Interviewer: What is the target, and where does the binder sit?

Designer: It is Cse2, or CasB, a type I-E CRISPR-associated protein from Gammaproteobacteria. The site combines a helical surface rich in arginines and aromatic side chains with a stretch near the N-terminus.

Interviewer: The target sequence is MENQTTEEATRSKTSGHEASRGHRFVAYLLERARNDKGLAARFRRADNPATEYQVWEVLADFGIDLEYRDQRLPFVTVGAAMMRAHAEKNGALSIGAGLAHSYPDGKESAPARARLRRLLACDSTEEACEVLRPILTLVQSRLGARLDYARLLNELSWFHRYGERTRARWAQDFFRGHFKEEEGA

The starting design, a 70-residue minibinder, is MSEEERRLREELRELVSELDYFKQMGYGIDGVSITEAEIESASPEELRREIRRFREALEEARKKIEEASR

Here is the predicted structure of the unmutated complex.
């Protein structure tokens, strides 16, 4: 059974931007979840090893090599976060800024800084995704679906190669508290 | 489509994604971009040409960020 209409609509929504896989995936999942509650439910549990396989068909359709955890884990981690937050659009906050904004004291919060330190200590994509799961849950509970999920997905997808630079940017965003405005849609 | 065409399109998409990472960091390369529609419609020869172009752009982007880190 082919779902050509849905895929054509998804491609149309992303065709005006560069072909970044992270941006295409986030746009696809947001659009598809509007009409497919089963897919949304499968993604909500995809960051659990026991149920990750339930979304592998979608990952393969995006050209993700299922043999490599470093390629799979960013998508299931961010996809699960998006679906648990009931995201309807891509937000504006980087993960560093989102973490700071989740605490009343912001960057001065000792608990916030403790979470940041654990994230900055990550040396692999797998470790980063593991540490991020509880952070993403916290951010969703405090701020809702305000994260720039496409940005986070791109950062995690290249963490294996550029993780040191990514961690530096996360810290910078945390301590500067800056966020990017998305409301001009 | 052929298996080779599928591999070329996926390779190019990977390169685009990696260069997008550098663009997010502020180290994009002028005049090097492509849309998903263009990747979908490109011939194998066009795909090979774009792959070479994006590989060169990535090397340039890596140099820019390395110099900025000094």
């Amino acid at each position: 059974m082919e779902n050509q209409t849905t895929e054509e609509a998804t491609r149309s929504k992303t065709s005006g931007h560069e072909a970044s896989r992270g941006h295409r995936f986030v746009a696809y999942l947001l659009e598809r979840a509007r009409n497919d509650k089963g897919l949304a439910a499968r993604f909500r549990r995809a960051d659990n090893p026991a149920t990750e396989y339930q979304v592998w068909e979608v990952l393969a359709d995006f050209g993700i090599d299922l043999e490599y955890r470093d390629q799979r884990l960013p998508f299931v981690t961010v996809g699960a976060a998006m679906m648990r937050a009931h995201a309807e659009k891509n937000g504006a906050l980087s993960i560093g800024a989102g973490l700071a904004h989740s605490y009343p004291d912001g960057k001065e919060s000792a608990p916030a800084r403790a979470r940041l330190r654990r994230l900055l200590a990550c040396d692999s994509t797998e470790e980063a995704c593991e540490v991020l799961r509880p952070i993403l849950t916290l951010v969703q509970s405090r701020l809702g679906a305000r994260l720039d999920y496409a940005r986070l997905l791109n950062e995690l997808s290249w963490f294996h190669r550029y993780g040191e630079r990514t961690r530096a940017r996360w810290a910078q965003d945390f301590f500067r508290g800056h966020f990017k405005e998305e409301e001009g849609a | 489509m052929s298996e080779e065409e599928r591999r070329l399109r996926e390779e190019l998409r990977e390169l685009v994604s990696e260069l997008d990472y550098f663009k997010q960091m502020g180290y994009g390369i002028d005049g090097v971009s492509i849309t998903e529609a263009e990747i979908e419609s490109a011939s194998p020869e066009e795909l090979r040409r774009e792959i070479r172009r994006f590989r060169e752009a990535l090397e340039e982007a890596r140099k820019k960020i390395e110099e900025a880190s000094r």

What are the comparisons based on?

Designer: Every structure and binding outcome here is computed, not measured. Each round is compared with the template, the best design so far.

Interviewer: Round one makes R13M and E18K in the binder's first helix. What happens?

Designer: Predicted binding is sharply reduced, and the binder cannot be placed reliably. Its R13 has no stable contact, but its E18 lies against target W158 and Y162, hydrogen-bonds to Y162 and forms a salt bridge with R161. Lysine would bring a positive charge to that arginine, a plausible cause.

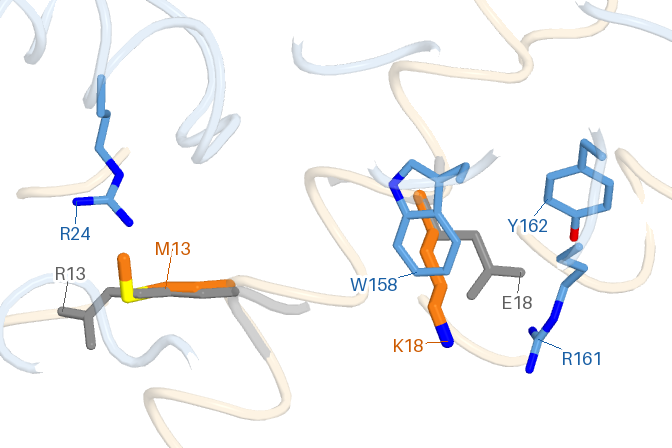
Binder E18K and R13M overlaid on the earlier pose near target R24, W158, R161 and Y162, with old side chains gray, new ones orange and target residues blue. The close-ups each come from a single predicted structure, whose polar contacts are dashed; the text goes by what most predictions agree on, which may be fewer bonds.

Interviewer: What about E10A with E18A?

Designer: The pair is predicted to be very harmful, leaving no dependable pose. Binder E10 has no lasting contact, so I suspect position 18, where alanine can supply neither the salt bridge nor the hydrogen bond.

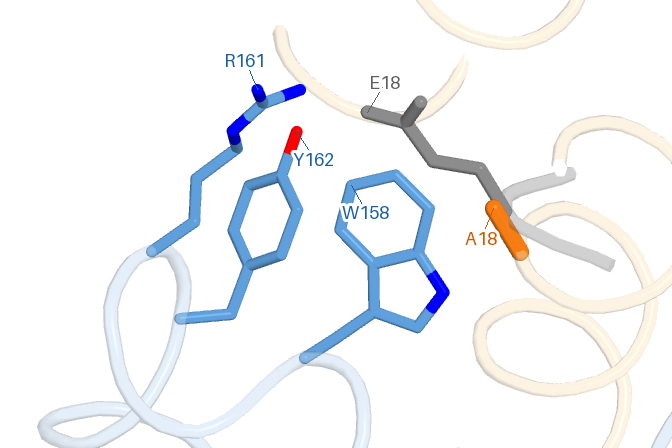
Binder E18A with target W158, R161 and Y162.

Interviewer: And Y21L with I65Y?

Designer: The modelled interface deteriorates badly, and the placement becomes uncertain. Binder Y21 nestles against target E155, W158 and Y162 and hydrogen-bonds to T166, while I65, in the third helix, touches target R165. Losing the first ring or adding the second could be responsible.

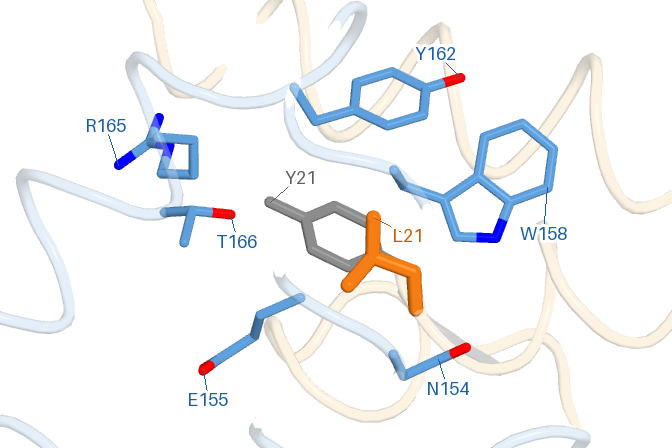
Binder Y21L with target E155, W158, Y162 and T166.

Interviewer: Next come E18N and Q24W.

Designer: They are predicted to weaken binding greatly, with no credible pose. Asparagine removes the charge facing target R161. Binder Q24 rests against target R151 and N154, hydrogen-bonding to the latter, and tryptophan may be too bulky there.

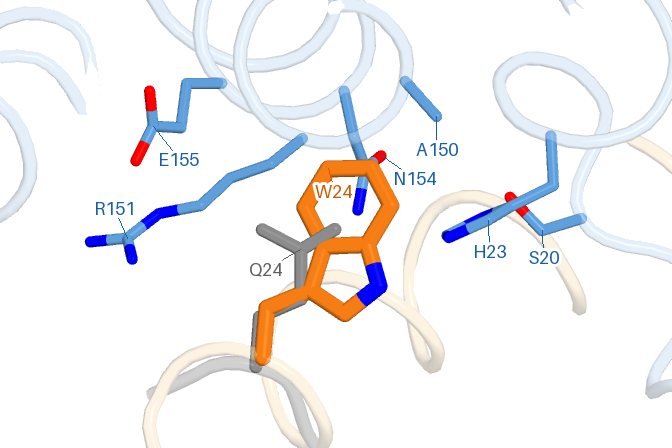
Binder Q24W overlaid on the earlier pose near target R151 and N154.

Interviewer: How do V16A and M25K fare?

Designer: Predicted binding is much reduced, and no clear arrangement emerges. Binder V16 only grazes target A19. M25 lies along target R165 and R169, and its backbone hydrogen-bonds to R169. Methionine can cover the nonpolar stems of arginines, whereas lysine probably repels their tips.

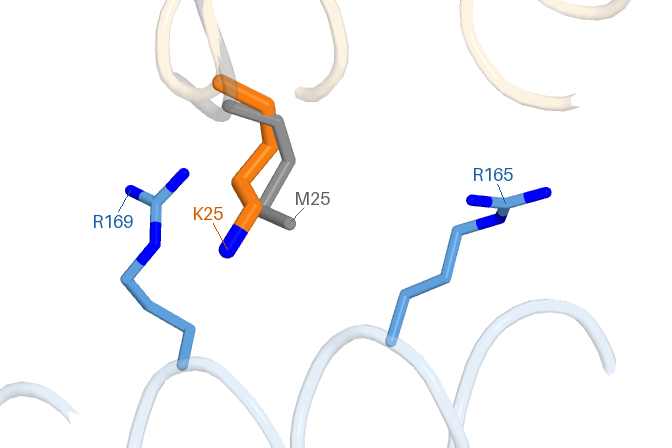
Binder M25K overlaid on the earlier pose near target R165 and R169.

Interviewer: What do E18S and M25F do?

Designer: They are predicted to diminish binding severely, again without a trustworthy pose. Serine is short and uncharged, unsuited to pairing with target R161. Phenylalanine keeps binder position 25 nonpolar but makes it stiffer, and its share of the loss is unknown.

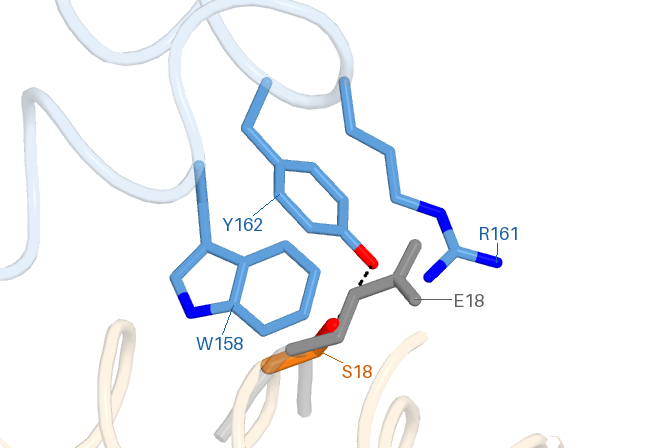
Binder E18S with target W158, R161 and Y162.

Interviewer: And E18W with Q24P?

Designer: The modelled interface deteriorates drastically, leaving the pose unresolved. Tryptophan trades the binder's acid for bulk, while proline cannot form the side-chain hydrogen bond to target N154 and tends to disrupt helices.

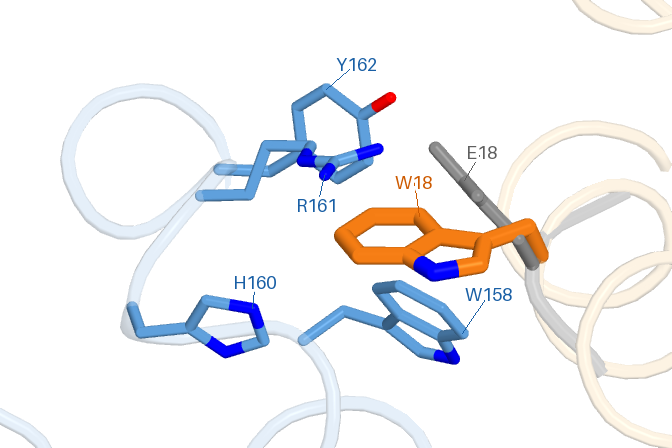
Binder E18W overlaid on the earlier pose near target W158, R161 and Y162.

Interviewer: What about E18D with M25K?

Designer: These are predicted to be very harmful, and the binder finds no convincing position. Aspartate keeps the charge but may fall short of target R161 and Y162. However, M25K also appears in an earlier large loss, so it could account for this alone.

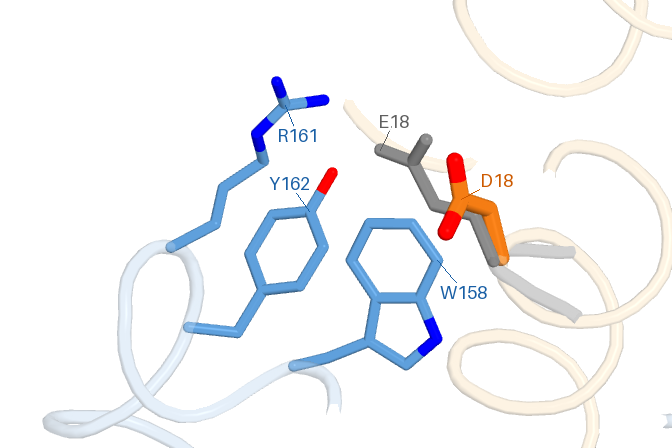
Binder E18D with target W158, R161 and Y162.

Interviewer: Round nine makes I65M and S69D in the third helix.

Designer: Predicted binding is improved, and this becomes the template. Binder M65 touches target R165 as isoleucine did, while D69 replaces serine's hydrogen bond to R165 with a salt bridge. Charge pairing is a likely explanation, though the substitutions are not tested apart.

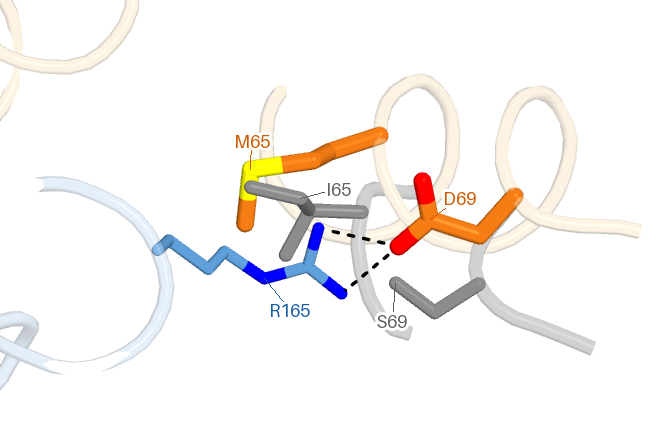
Binder I65M and S69D with target R165.

Interviewer: What follows from Q24H and I34N?

Designer: They are predicted to weaken binding greatly. In the template, binder Q24 hydrogen-bonds to target N154 and the backbone of R151. Histidine stays against R151 but loses those bonds, gaining a backbone bond to target R169. The pose shifts, and binder S17 loses part of its hold on target W158. Binder loop position 34 only brushes the target either way, so glutamine's bonds seem the likelier loss.

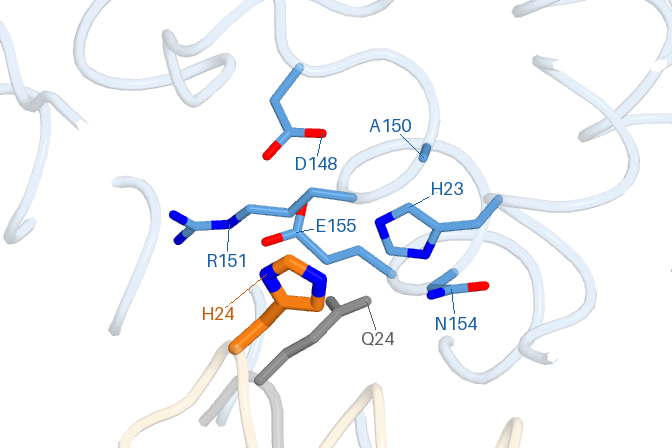
Binder Q24H with target R151 and N154.

Interviewer: And E10R with E36G?

Designer: Predicted binding is greatly reduced. Binder R10 gains a salt bridge with target D65, but glycine gives up E36's packing and salt bridge with target R24. The binder moves, losing Y21's contact with target E155 and M25's backbone bond to target R169. Glycine may also loosen the second helix.

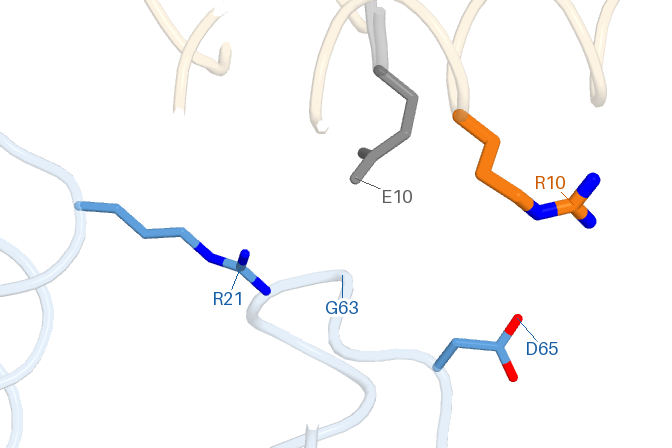
Binder E10R with target R21, G63 and D65.

Interviewer: How about Y21S and D69Q?

Designer: The modelled interface deteriorates steeply, with no reliable placement. Serine removes the binder's ring beside target W158 and Y162, and glutamine cannot keep the salt bridge with target R165. Either could contribute.

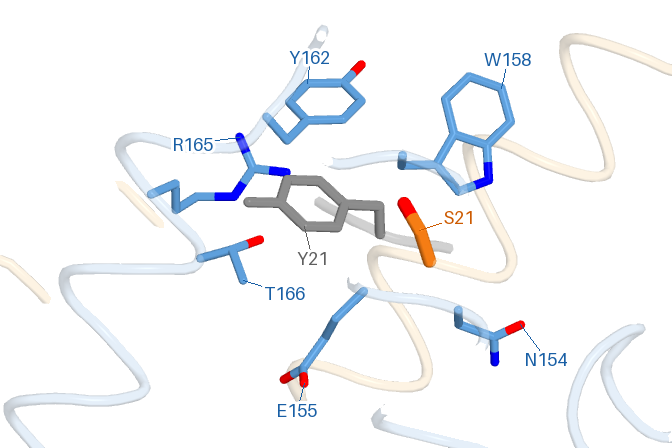
Binder Y21S with target E155, W158, Y162 and T166.

Interviewer: What happens with Y21L and Q24E?

Designer: They are predicted to diminish binding considerably. Binder L21 still touches target E155, W158 and Y162, without the bond to T166. Binder E24 loses glutamine's hydrogen bonds and sits near the similarly charged target E155, suggesting repulsion. Binder S17 also loses its bonds to target W158.

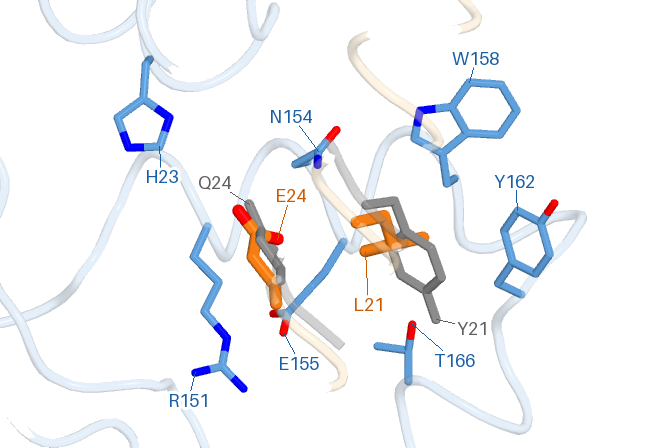
Binder Y21L and Q24E with target R151, N154, E155, W158 and Y162.

Interviewer: And Y21S with T35E?

Designer: That combination is predicted to be very harmful. Of tyrosine's target partners, binder S21 retains only W158, while E35 in the binder's loop merely skims the target. Binder S17 gains bonds to target N154, but Q24 loses its bond to target R151. Serine probably leaves too much of the aromatic patch uncovered.

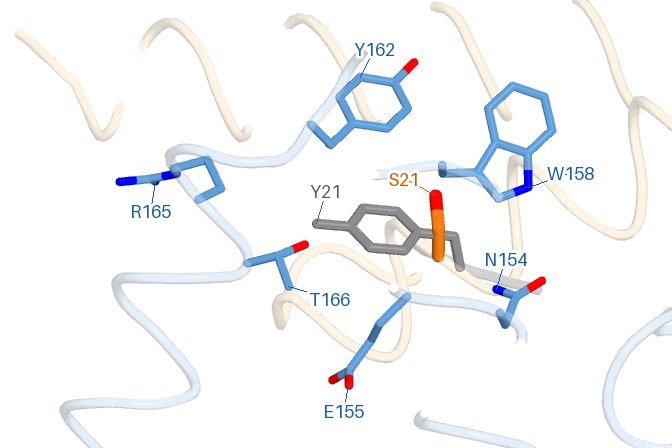
Binder Y21S with target N154, E155, W158 and Y162.

Interviewer: What about V16A with Q24H?

Designer: Predicted binding is again much reduced. Binder position 16 has little contact before or after. H24 touches target R151 but lacks glutamine's bonds to R151 and N154. Seeing that loss with a different accompanying substitution strengthens the case for glutamine.

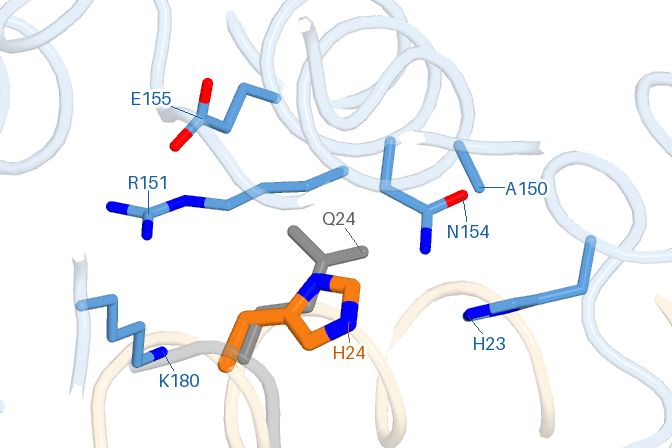
Binder Q24H with target R151, N154 and E155.

Interviewer: Round sixteen makes S17D and E36L.

Designer: They are predicted to boost binding, and both join the template. Binder D17 keeps serine's packing and backbone bond with target W158, exchanging the other W158 hydrogen bond for one to the backbone of target R21. Binder D20 gains a bond to target H17. Binder L36 still leans on target R24 without a salt bridge, so nonpolar contact may suffice there, although credit cannot be divided.

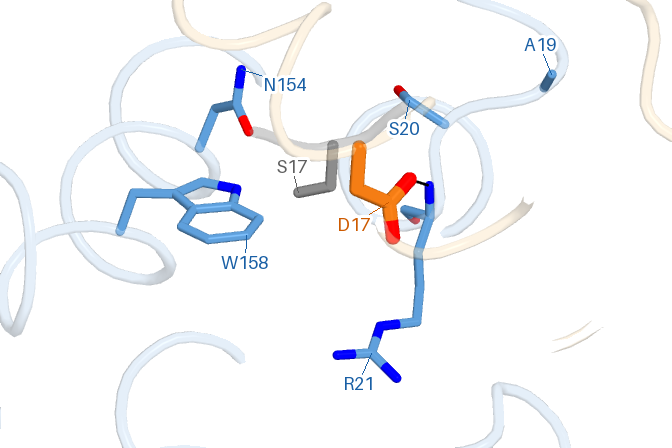
Binder S17D with target R21 and W158.

Interviewer: How do D20E and K23M fare?

Designer: They are predicted to weaken binding. Binder D20 hydrogen-bonds to target H17, S20, H23 and N154, and of those bonds glutamate keeps only the one to H17. Binder M23 settles against H17, where lysine only grazed target G16, but binder Q24 loses its bond to target R151. The shorter acid seems to fit this polar cluster better.

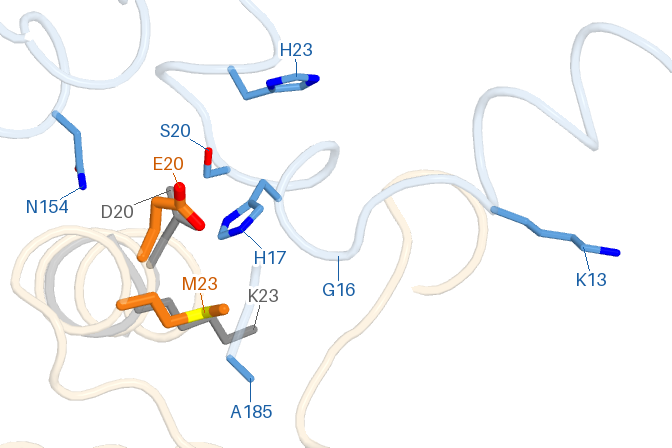
Binder D20E and K23M with target H17, S20, H23 and N154.

Interviewer: And Y21F with F22L?

Designer: The modelled interface improves, and both are carried forward. Binder F21 loses the bond to target T166 but keeps its other contacts and adds N154, suggesting the ring matters more than the hydroxyl. Binder L22 touches target Y162 as phenylalanine did. The pose shifts, giving binder E14 and D17 salt bridges with target R21, while D17's backbone bond to W158 and D20's bond to H17 disappear. Neither substitution can be credited alone.

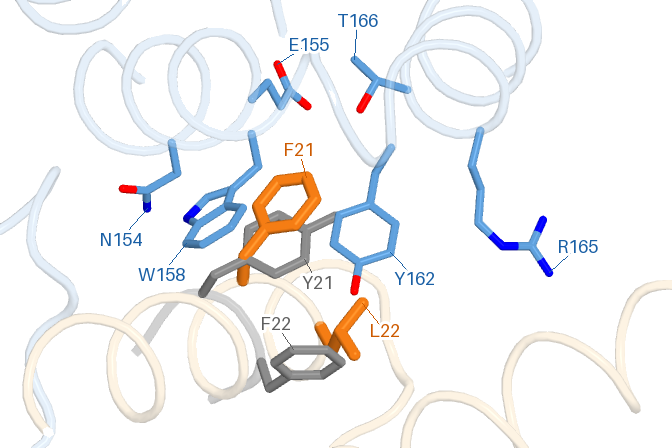
Binder Y21F and F22L with target N154, E155, W158 and Y162.

Interviewer: Which design is best overall?

Designer: That last one, carrying S17D, Y21F, F22L, E36L, I65M and S69D. Its predicted binding is greatly improved over the start, with a confidently modelled interface.

Its sequence is MSEEERRLREELRELVDELDFLKQMGYGIDGVSITLAEIESASPEELRREIRRFREALEEARKKMEEADR

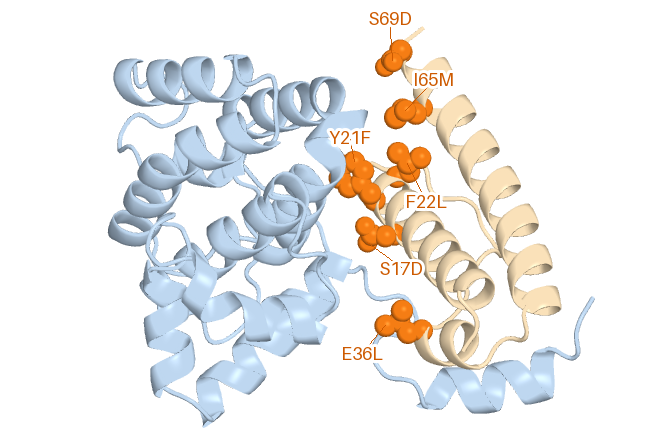
The final complex, with the target pale blue, the binder pale orange and side chains that differ from the start as orange spheres.

Interviewer: So what does this target want from a binder?

Designer: The predictions favor acids facing its arginines: binder E14 and D17 at target R21, E18 at R161, and D69 at R165. They favor an aromatic ring at binder position 21 against target W158 and Y162, supported by nonpolar side chains: L22 at Y162, M25 and M65 by R165, and L36 at R24. For the polar edge, they favor binder D20 near target S20 and Q24 beside R151 and N154.

They argue against replacing binder E18 or Q24, putting serine or leucine at 21, lysine at 25 or glycine at 36, and lengthening D20. Since every substitution comes in a pair, the strongest warnings are those that recur, at positions 18, 21 and 24.